# Minibinder design against a TsaA-like protein

The target was a TsaA-like domain-containing protein from Selenomonadaceae.

Target sequence: MQLQEIGVVHNDYKNLTDIPRQGHMSEEISEIEIHPAFTDGLLKIEQNKYLIVLYWAHLAKRDILKTLPPMSKEIHGVFASRSPGRPNPLSLCIAELIAREGTILRVKGLDALDGSSIIDIKPYTRMDVIQLP

Starting binder: QLTEEEKLIKYAEKLEERLKKYEDDYEKIIEVTAKFIKENKLDSDQTHDVIWSVSHVNGYSNAQYQLMSAKVAKKV

Predicted structure:
Amino acid sequence: MQLQEIGVVHNDYKNLTDIPRQGHMSEEISEIEIHPAFTDGLLKIEQNKYLIVLYWAHLAKRDILKTLPPMSKEIHGVFASRSPGRPNPLSLCIAELIAREGTILRVKGLDALDGSSIIDIKPYTRMDVIQLP
Amino acid sequence: QLTEEEKLIKYAEKLEERLKKYEDDYEKIIEVTAKFIKENKLDSDQTHDVIWSVSHVNGYSNAQYQLMSAKVAKKV
Repeated sequence: MQLQEIGVVHNDYKNLTDIPRQGHMSEEISEIEIHPAFTDGLLKIEQNKYLIVLYWAHLAKRDILKTLPPMSKEIHGVFASRSPGRPNPLSLCIAELIAREGTILRVKGLDALDGSSIIDIKPYTRMDVIQLP
Repeated sequence: QLTEEEKLIKYAEKLEERLKKYEDDYEKIIEVTAKFIKENKLDSDQTHDVIWSVSHVNGYSNAQYQLMSAKVAKKV
């Protein structure tokens, strides 16, 4: 199985001093540049306020299956946690779509490093929200 | 006797305490973290767990965590 990169992230997240902490990411603008071969996939994307963005966390550790999550007293499998270390570091982020200019999507709240590969984009809809008891 | 989980928790707590005074001095945080890993002979999995715990406590974003973790690995 082989994934196709559909686009690339452009932002200022290159050095630790330029990257905001968790909770301040929602104010920062990133650009997702979609490769020309996939541009038709953007048709009507502007009708969505929020997108699920799947990107490759290219610096993450991949040879790990068990981890001790923060605040936990017991080891979990990486699939039973949000561990950044996992066999396929496919990261999920919900971002606000601000604008589309041709092949460029301007989004808020994307937590990916500059140059990260975009693997897929889906609308964030009511179907993605589960009410917990 | 301490279990592996208990040892990891203690390592994370010690590193978190040691790093408190370096709030936004990322170069020093990387340096101290790498030294801590070497001193305690943490393996790659233990290192991942300890850095993830420290990142969580300090509220690092995913991008900060990725870059911090990679820079620490280069110094170990």

All structures and effects on binding described here came from computational prediction, and none was measured.

## Round 1: W52E and S61A

The W52E/S61A variant was predicted to bind far worse than the starting design. Binder Trp52, in helix 3, had lain against target Thr67, Pro69, Pro70 and Arg82 to Pro84, while loop residue Ser61 had hydrogen-bonded to the target's Pro20 backbone. The variant could not be placed reliably. Glutamate probably suited the proline-rich patch poorly, though neither change was isolated.

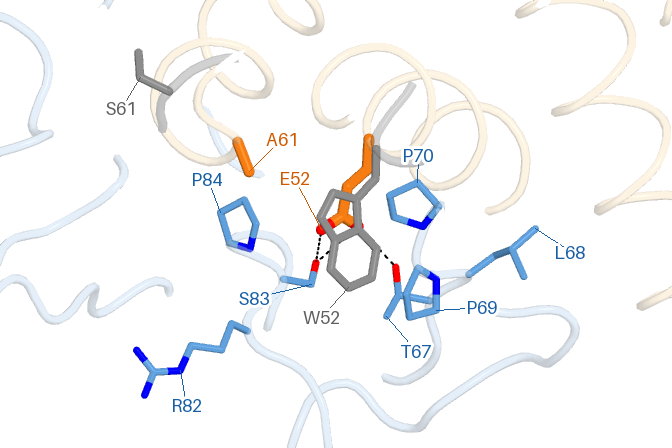
W52E and S61A with target Thr67 to Pro70 and Arg82 to Pro84, showing old side chains in gray, new ones in orange and target residues in blue. Dashes in these pictures mark polar contacts in a single prediction; the text goes by what most predictions agree on, which may be fewer bonds.

## Round 2: S53M and Y60Q

According to the prediction, S53M with Y60Q bound worse than the incumbent. Binder Met53 only grazed target Pro70, as serine had. In the binder's loop, Gln60 traded tyrosine's contact with target Arg21 for a hydrogen bond to Gln22, and Asn58 lost its backbone bond to the same arginine. A looser hold on Arg21 may have contributed.

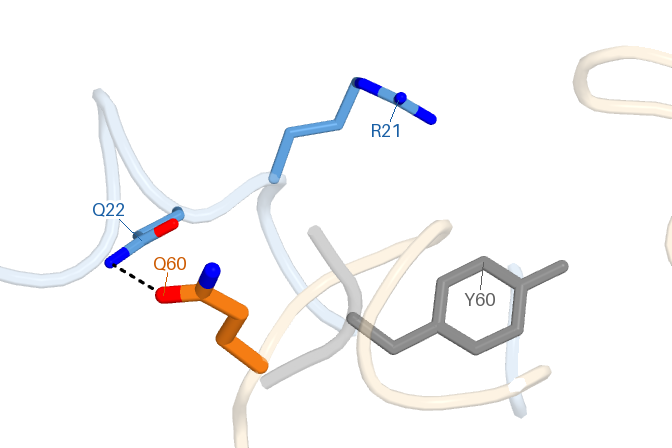
Y60Q with target Arg21 and Gln22.

## Round 3: D49S

The modelled affinity of D49S was higher, and it became the incumbent. In binder helix 3, serine kept aspartate's hydrogen bonds to target Thr67 and the Leu68 backbone, with less bulk. It plausibly avoided the cost of partly burying a charge. The gain came despite binder Asp45 losing its salt bridge to target Lys61.

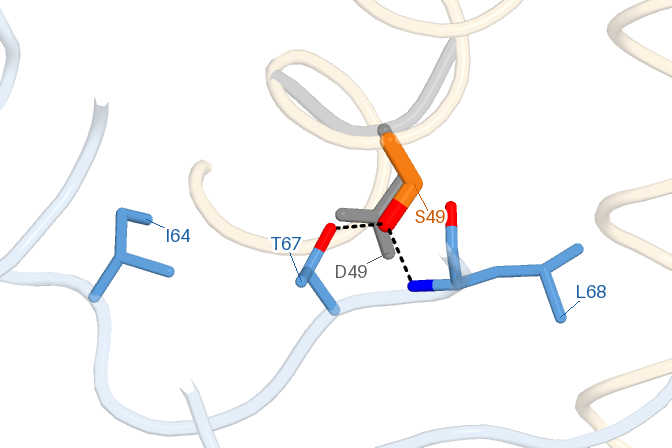
D49S with target Ile64, Thr67 and Leu68.

## Round 4: E4Y and Q64M

The computed verdict on E4Y with Q64M was neutral, so the incumbent stayed. Binder Tyr4 touched target Ile75, as glutamate had. In helix 4, Met64 still met target Ile19 and Arg21 but gave up glutamine's Leu16 contact and its bond to the Ile19 backbone. A new bond from binder Gln66 to the target's His58 backbone may have compensated.

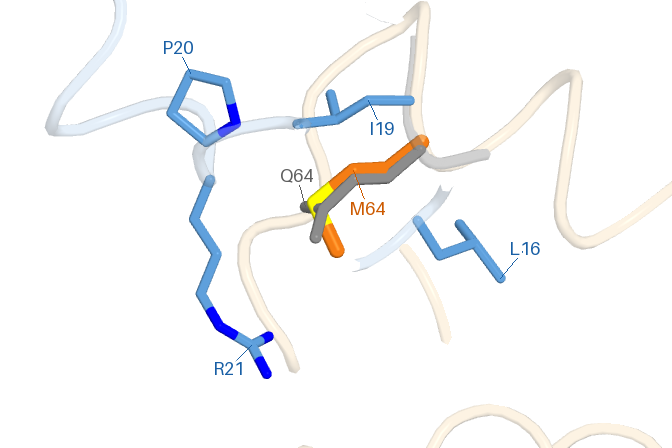
Q64M with target Leu16 and Ile19 to Arg21.

## Round 5: E5R and S53W

The prediction had E5R with S53W binding less well than the incumbent. In binder helix 1, Arg5 bonded to the backbone of target Lys73 instead of Ile75 and lost contact with Glu74. Binder Trp53 reached target Leu68, Pro70 and Met71. Positive charge near Lys73 or crowding by tryptophan could have outweighed that extra contact.

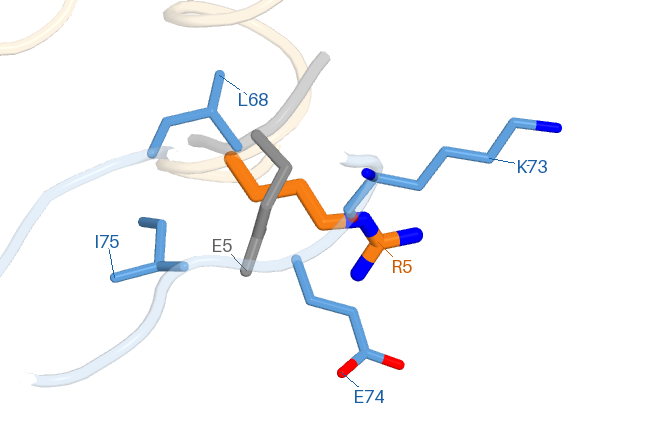
E5R with target Leu68 and Lys73 to Ile75.

## Round 6: A63Y and M68D

Predicted affinity fell sharply with A63Y and M68D, and no dependable binding arrangement emerged. In binder helix 4, Ala63 had nestled against target Ile19 and Leu113, with a backbone bond to Asp111, and Met68 had covered target Leu16. Tyrosine may have been too large, aspartate too polar, or both.

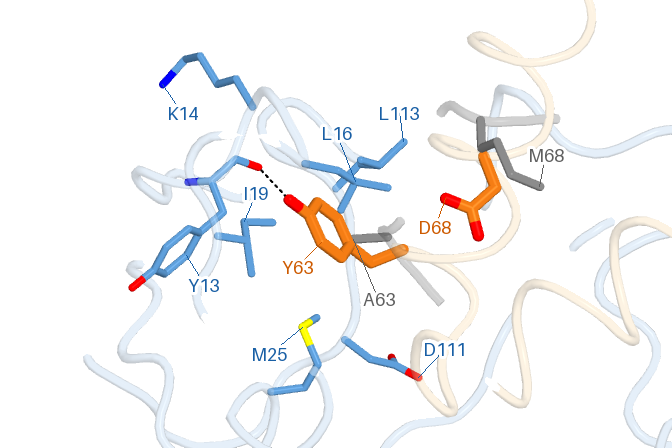
A63Y and M68D with target residues including Leu16, Ile19, Asp111 and Leu113.

## Round 7: S61G and Q64K

S61G with Q64K was judged inconsequential for predicted binding and was not kept. Binder Gly61 lost serine's contacts with target Pro20, Arg21 and Met25, and Lys64 only brushed target Leu16 and Ile19. Binder Tyr60 moved from target Arg21 to Tyr13 and the Ser26 backbone, perhaps offsetting the losses.

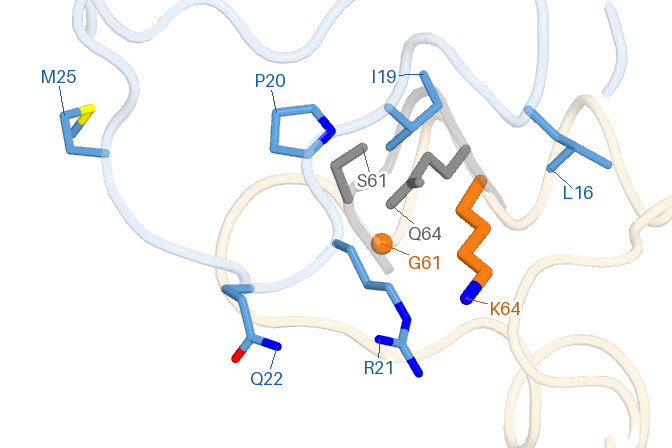
S61G and Q64K with target Leu16, Ile19 to Gln22 and Met25.

## Round 8: D24K

According to the prediction, D24K bound more weakly than the incumbent. Binder Asp24, in the loop before helix 2, had formed a salt bridge with target Arg21, which lysine hardly reached. Replacing an attractive charge with a repulsive one was the likely cause.

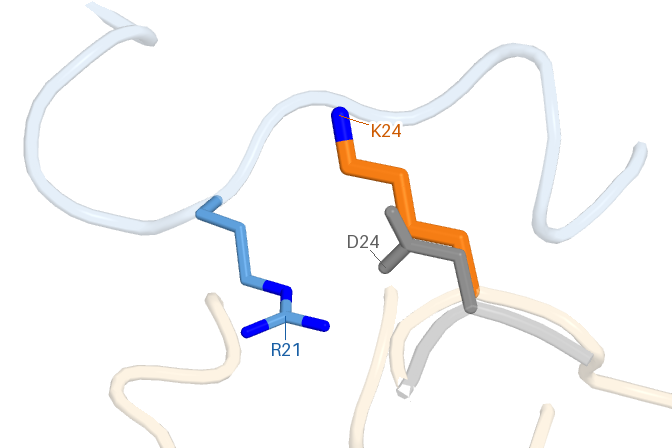
D24K with target Arg21.

## Round 9: H56F

The expected affinity of H56F was about the same, so the incumbent stayed. In binder helix 3, histidine had rested on target Pro70, and phenylalanine touched both Pro70 and Met71. Either flat ring apparently served this nonpolar surface.

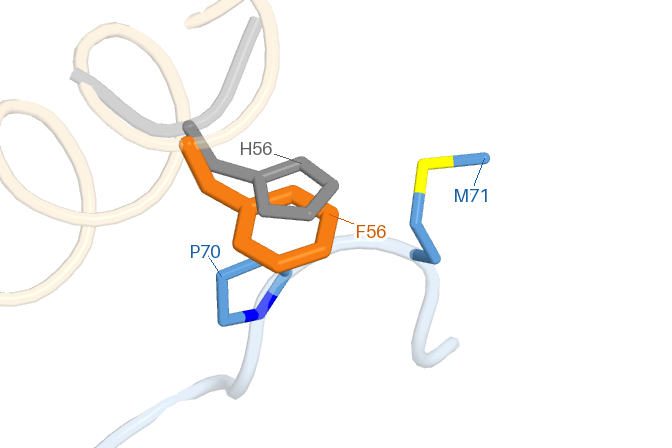
H56F with target Pro70 and Met71.

## Round 10: W52I

W52I came out as detrimental in the prediction. Binder Ile52 retained target Pro70 and Pro84 but lost Thr67, Pro69, Arg82 and Ser83, and binder Ser49 lost its bond to Thr67. Being hydrophobic was apparently not enough: tryptophan's broad ring spanned both target loops more fully.

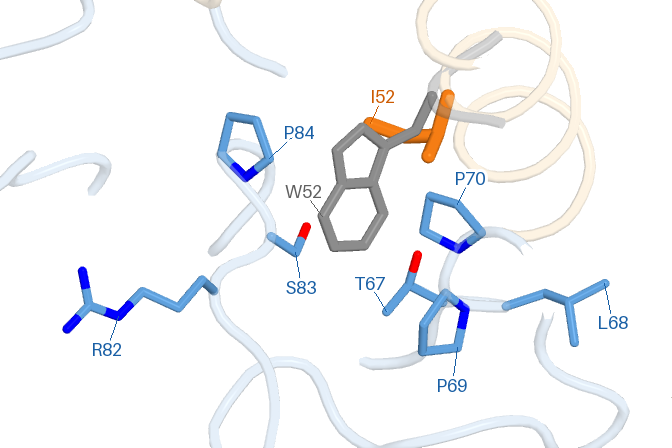
W52I with target Thr67 to Pro70 and Arg82 to Pro84.

## Round 11: L67M

L67M was predicted to bind much like the incumbent and was not kept. In binder helix 4, methionine preserved leucine's contacts with target Asn15 and Leu16 and added Lys14 and Ile19. The cost of ordering a more flexible side chain may have cancelled the longer reach.

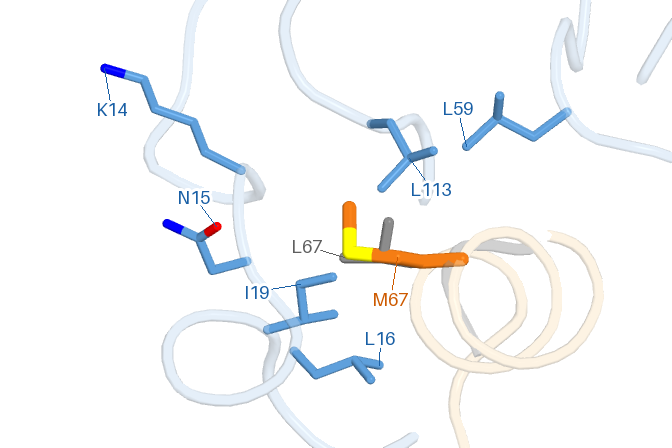
L67M with target Lys14 to Leu16, Ile19, Leu59 and Leu113.

## Round 12: S53N and Q64K

Modelled affinity rose with S53N and Q64K, and both were carried forward. Binder Asn53 hydrogen-bonded to the target's Leu68 backbone and sat more fully against Pro70 than serine had. Binder Lys64 lost glutamine's contact with target Arg21 but bonded to the backbone of Leu16 as well as Ile19. Satisfying exposed backbone groups probably helped, although the credit could not be divided and Q64K had been part of a neutral pair in round 7.

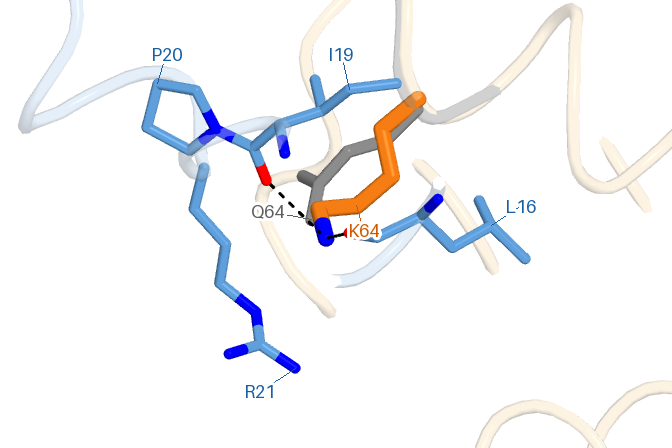
Q64K with target Leu16 and Ile19 to Arg21.

## Round 13: D24S and A70L

The computed verdict on D24S with A70L was strongly detrimental. Binder Ser24 made no lasting target contact, forfeiting the Arg21 salt bridge. In helix 4, Leu70 touched target Leu59 less than alanine had, suggesting a poor fit. The missing bridge echoed round 8, but either change could have dominated.

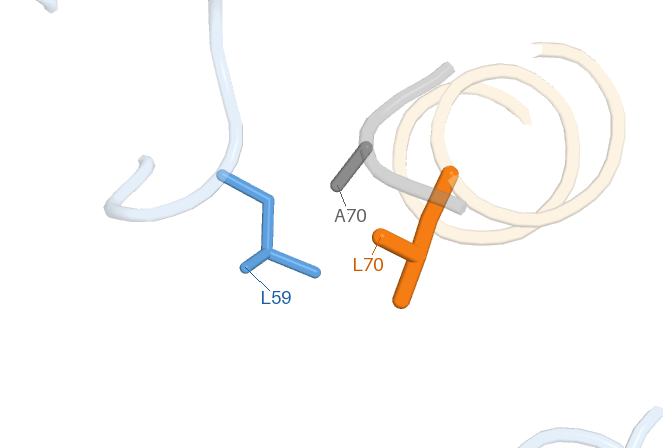
A70L with target Leu59.

## Round 14: A63V

According to the prediction, A63V bound far worse than the incumbent. Binder Val63 added contacts with target Tyr13 and Ala112 but lost alanine's backbone bond to Asp111. Distant contacts also went, including binder Tyr26 with target Thr17. Even this modest extra bulk probably shifted the binder out of position.

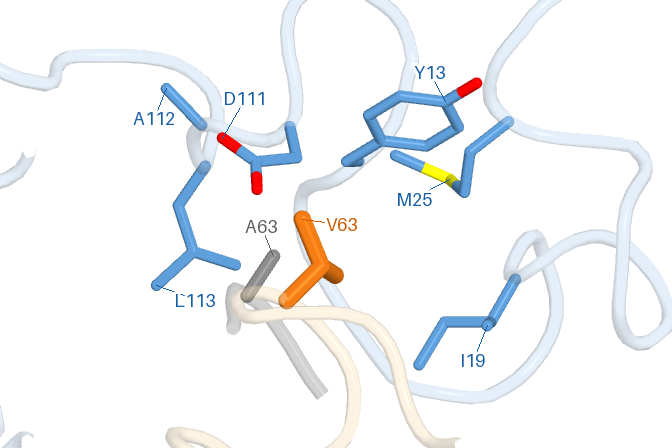
A63V with target Tyr13, Ile19, Met25 and Asp111 to Leu113.

## Round 15: E23T and N62G

Predicted affinity was higher with E23T and N62G, making this variant the incumbent. Binder Thr23 formed a backbone hydrogen bond to target Arg21, which glutamate had only skimmed. Gly62 gave up asparagine's bond to target Tyr55 and most contact with Asp111, while binder Ala63 gained target Ala112 and Gln66 gained His58 and Leu59. Glycine may have let helix 4 settle closer, but neither loop change was tested alone.

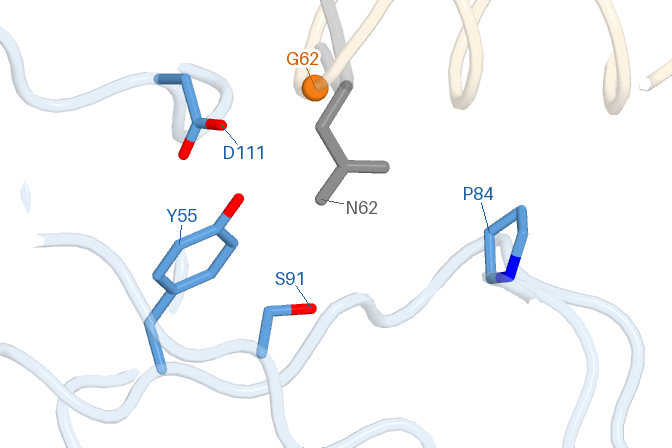
N62G with target Tyr55, Pro84, Ser91 and Asp111.

## Round 16: Y65F and Q66W

Y65F with Q66W was judged highly detrimental to predicted binding. In binder helix 4, Phe65 kept tyrosine's contact with target Pro84. Trp66 added target Ala60 and Pro84 but lost glutamine's bonds to the His58 and Leu59 backbones. That exchange of polar bonds for bulk seemed the likelier cause, though it was not isolated.

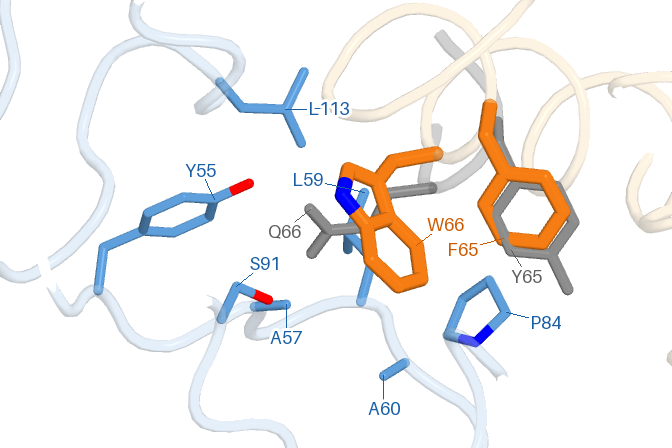
Y65F and Q66W with target residues including Ala57, Leu59, Ala60, Pro84 and Leu113.

## Round 17: A63E

The prediction placed A63E's binding far below the incumbent's. Binder Glu63 kept the backbone bond to target Asp111 but lost Ile19 and put a negative charge beside that aspartate. Repulsion may have contributed, but excess size was the explanation that also fitted valine and tyrosine.

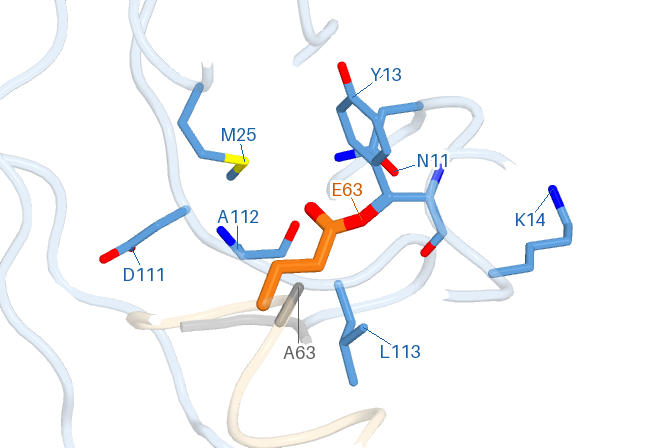
A63E with target residues including Tyr13, Met25 and Asp111 to Leu113.

## Round 18: D24Y and H56I

Expected affinity was much lower with D24Y and H56I. Binder Tyr24 lay against target Arg21 without aspartate's salt bridge, and Thr23 lost its backbone bond there. Binder Ile56 kept target Pro70 but lost Met71, which histidine had reached in the incumbent. Either change could have been costly.

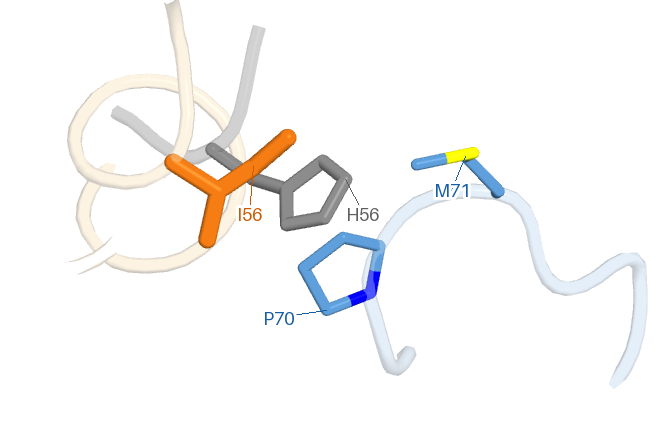
H56I with target Pro70 and Met71.

## The best design

The round 15 design was best overall, carrying E23T, D49S, S53N, N62G and Q64K. It had a confidently modelled interface and was predicted to bind far better than the starting design.

Final binder: QLTEEEKLIKYAEKLEERLKKYTDDYEKIIEVTAKFIKENKLDSDQTHSVIWNVSHVNGYSGAKYQLMSAKVAKKV

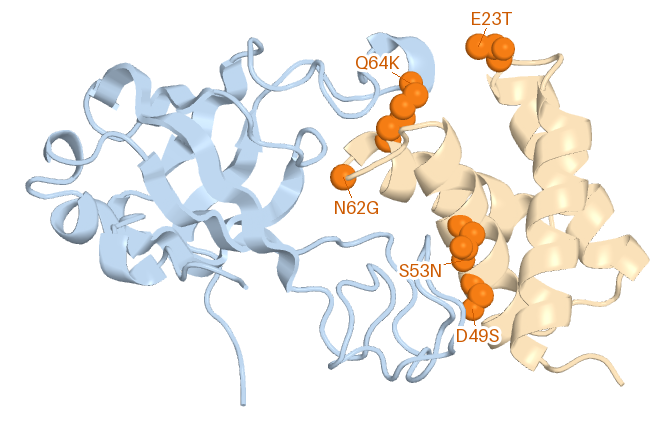
The final complex, with the target in pale blue, the binder in pale orange and the changed side chains as orange spheres.

## What the predictions favored

The clearest preferences were for binder Trp52 across target Pro69, Pro70 and Pro84, tiny Ala63 beside target Ile19 and Leu113, and acidic Asp24 facing target Arg21. Small, uncharged Ser49 suited target Thr67 and the Leu68 backbone.

Paired changes gave more tentative support to binder Asn53, Lys64 and Gln66, whose side chains hydrogen-bonded to target backbone, and to Thr23 and Gly62 in the loops. Binder position 56 accepted histidine or phenylalanine, and position 67 leucine or methionine.

The predictions argued against enlarging binder position 63, shrinking position 52 or removing the acid at position 24. Bulky hydrophobic residues at positions 53, 66 and 70 appeared only in pairs predicted to bind worse. Extra contact alone did not reliably help, and close fit with satisfied polar groups seemed to matter more.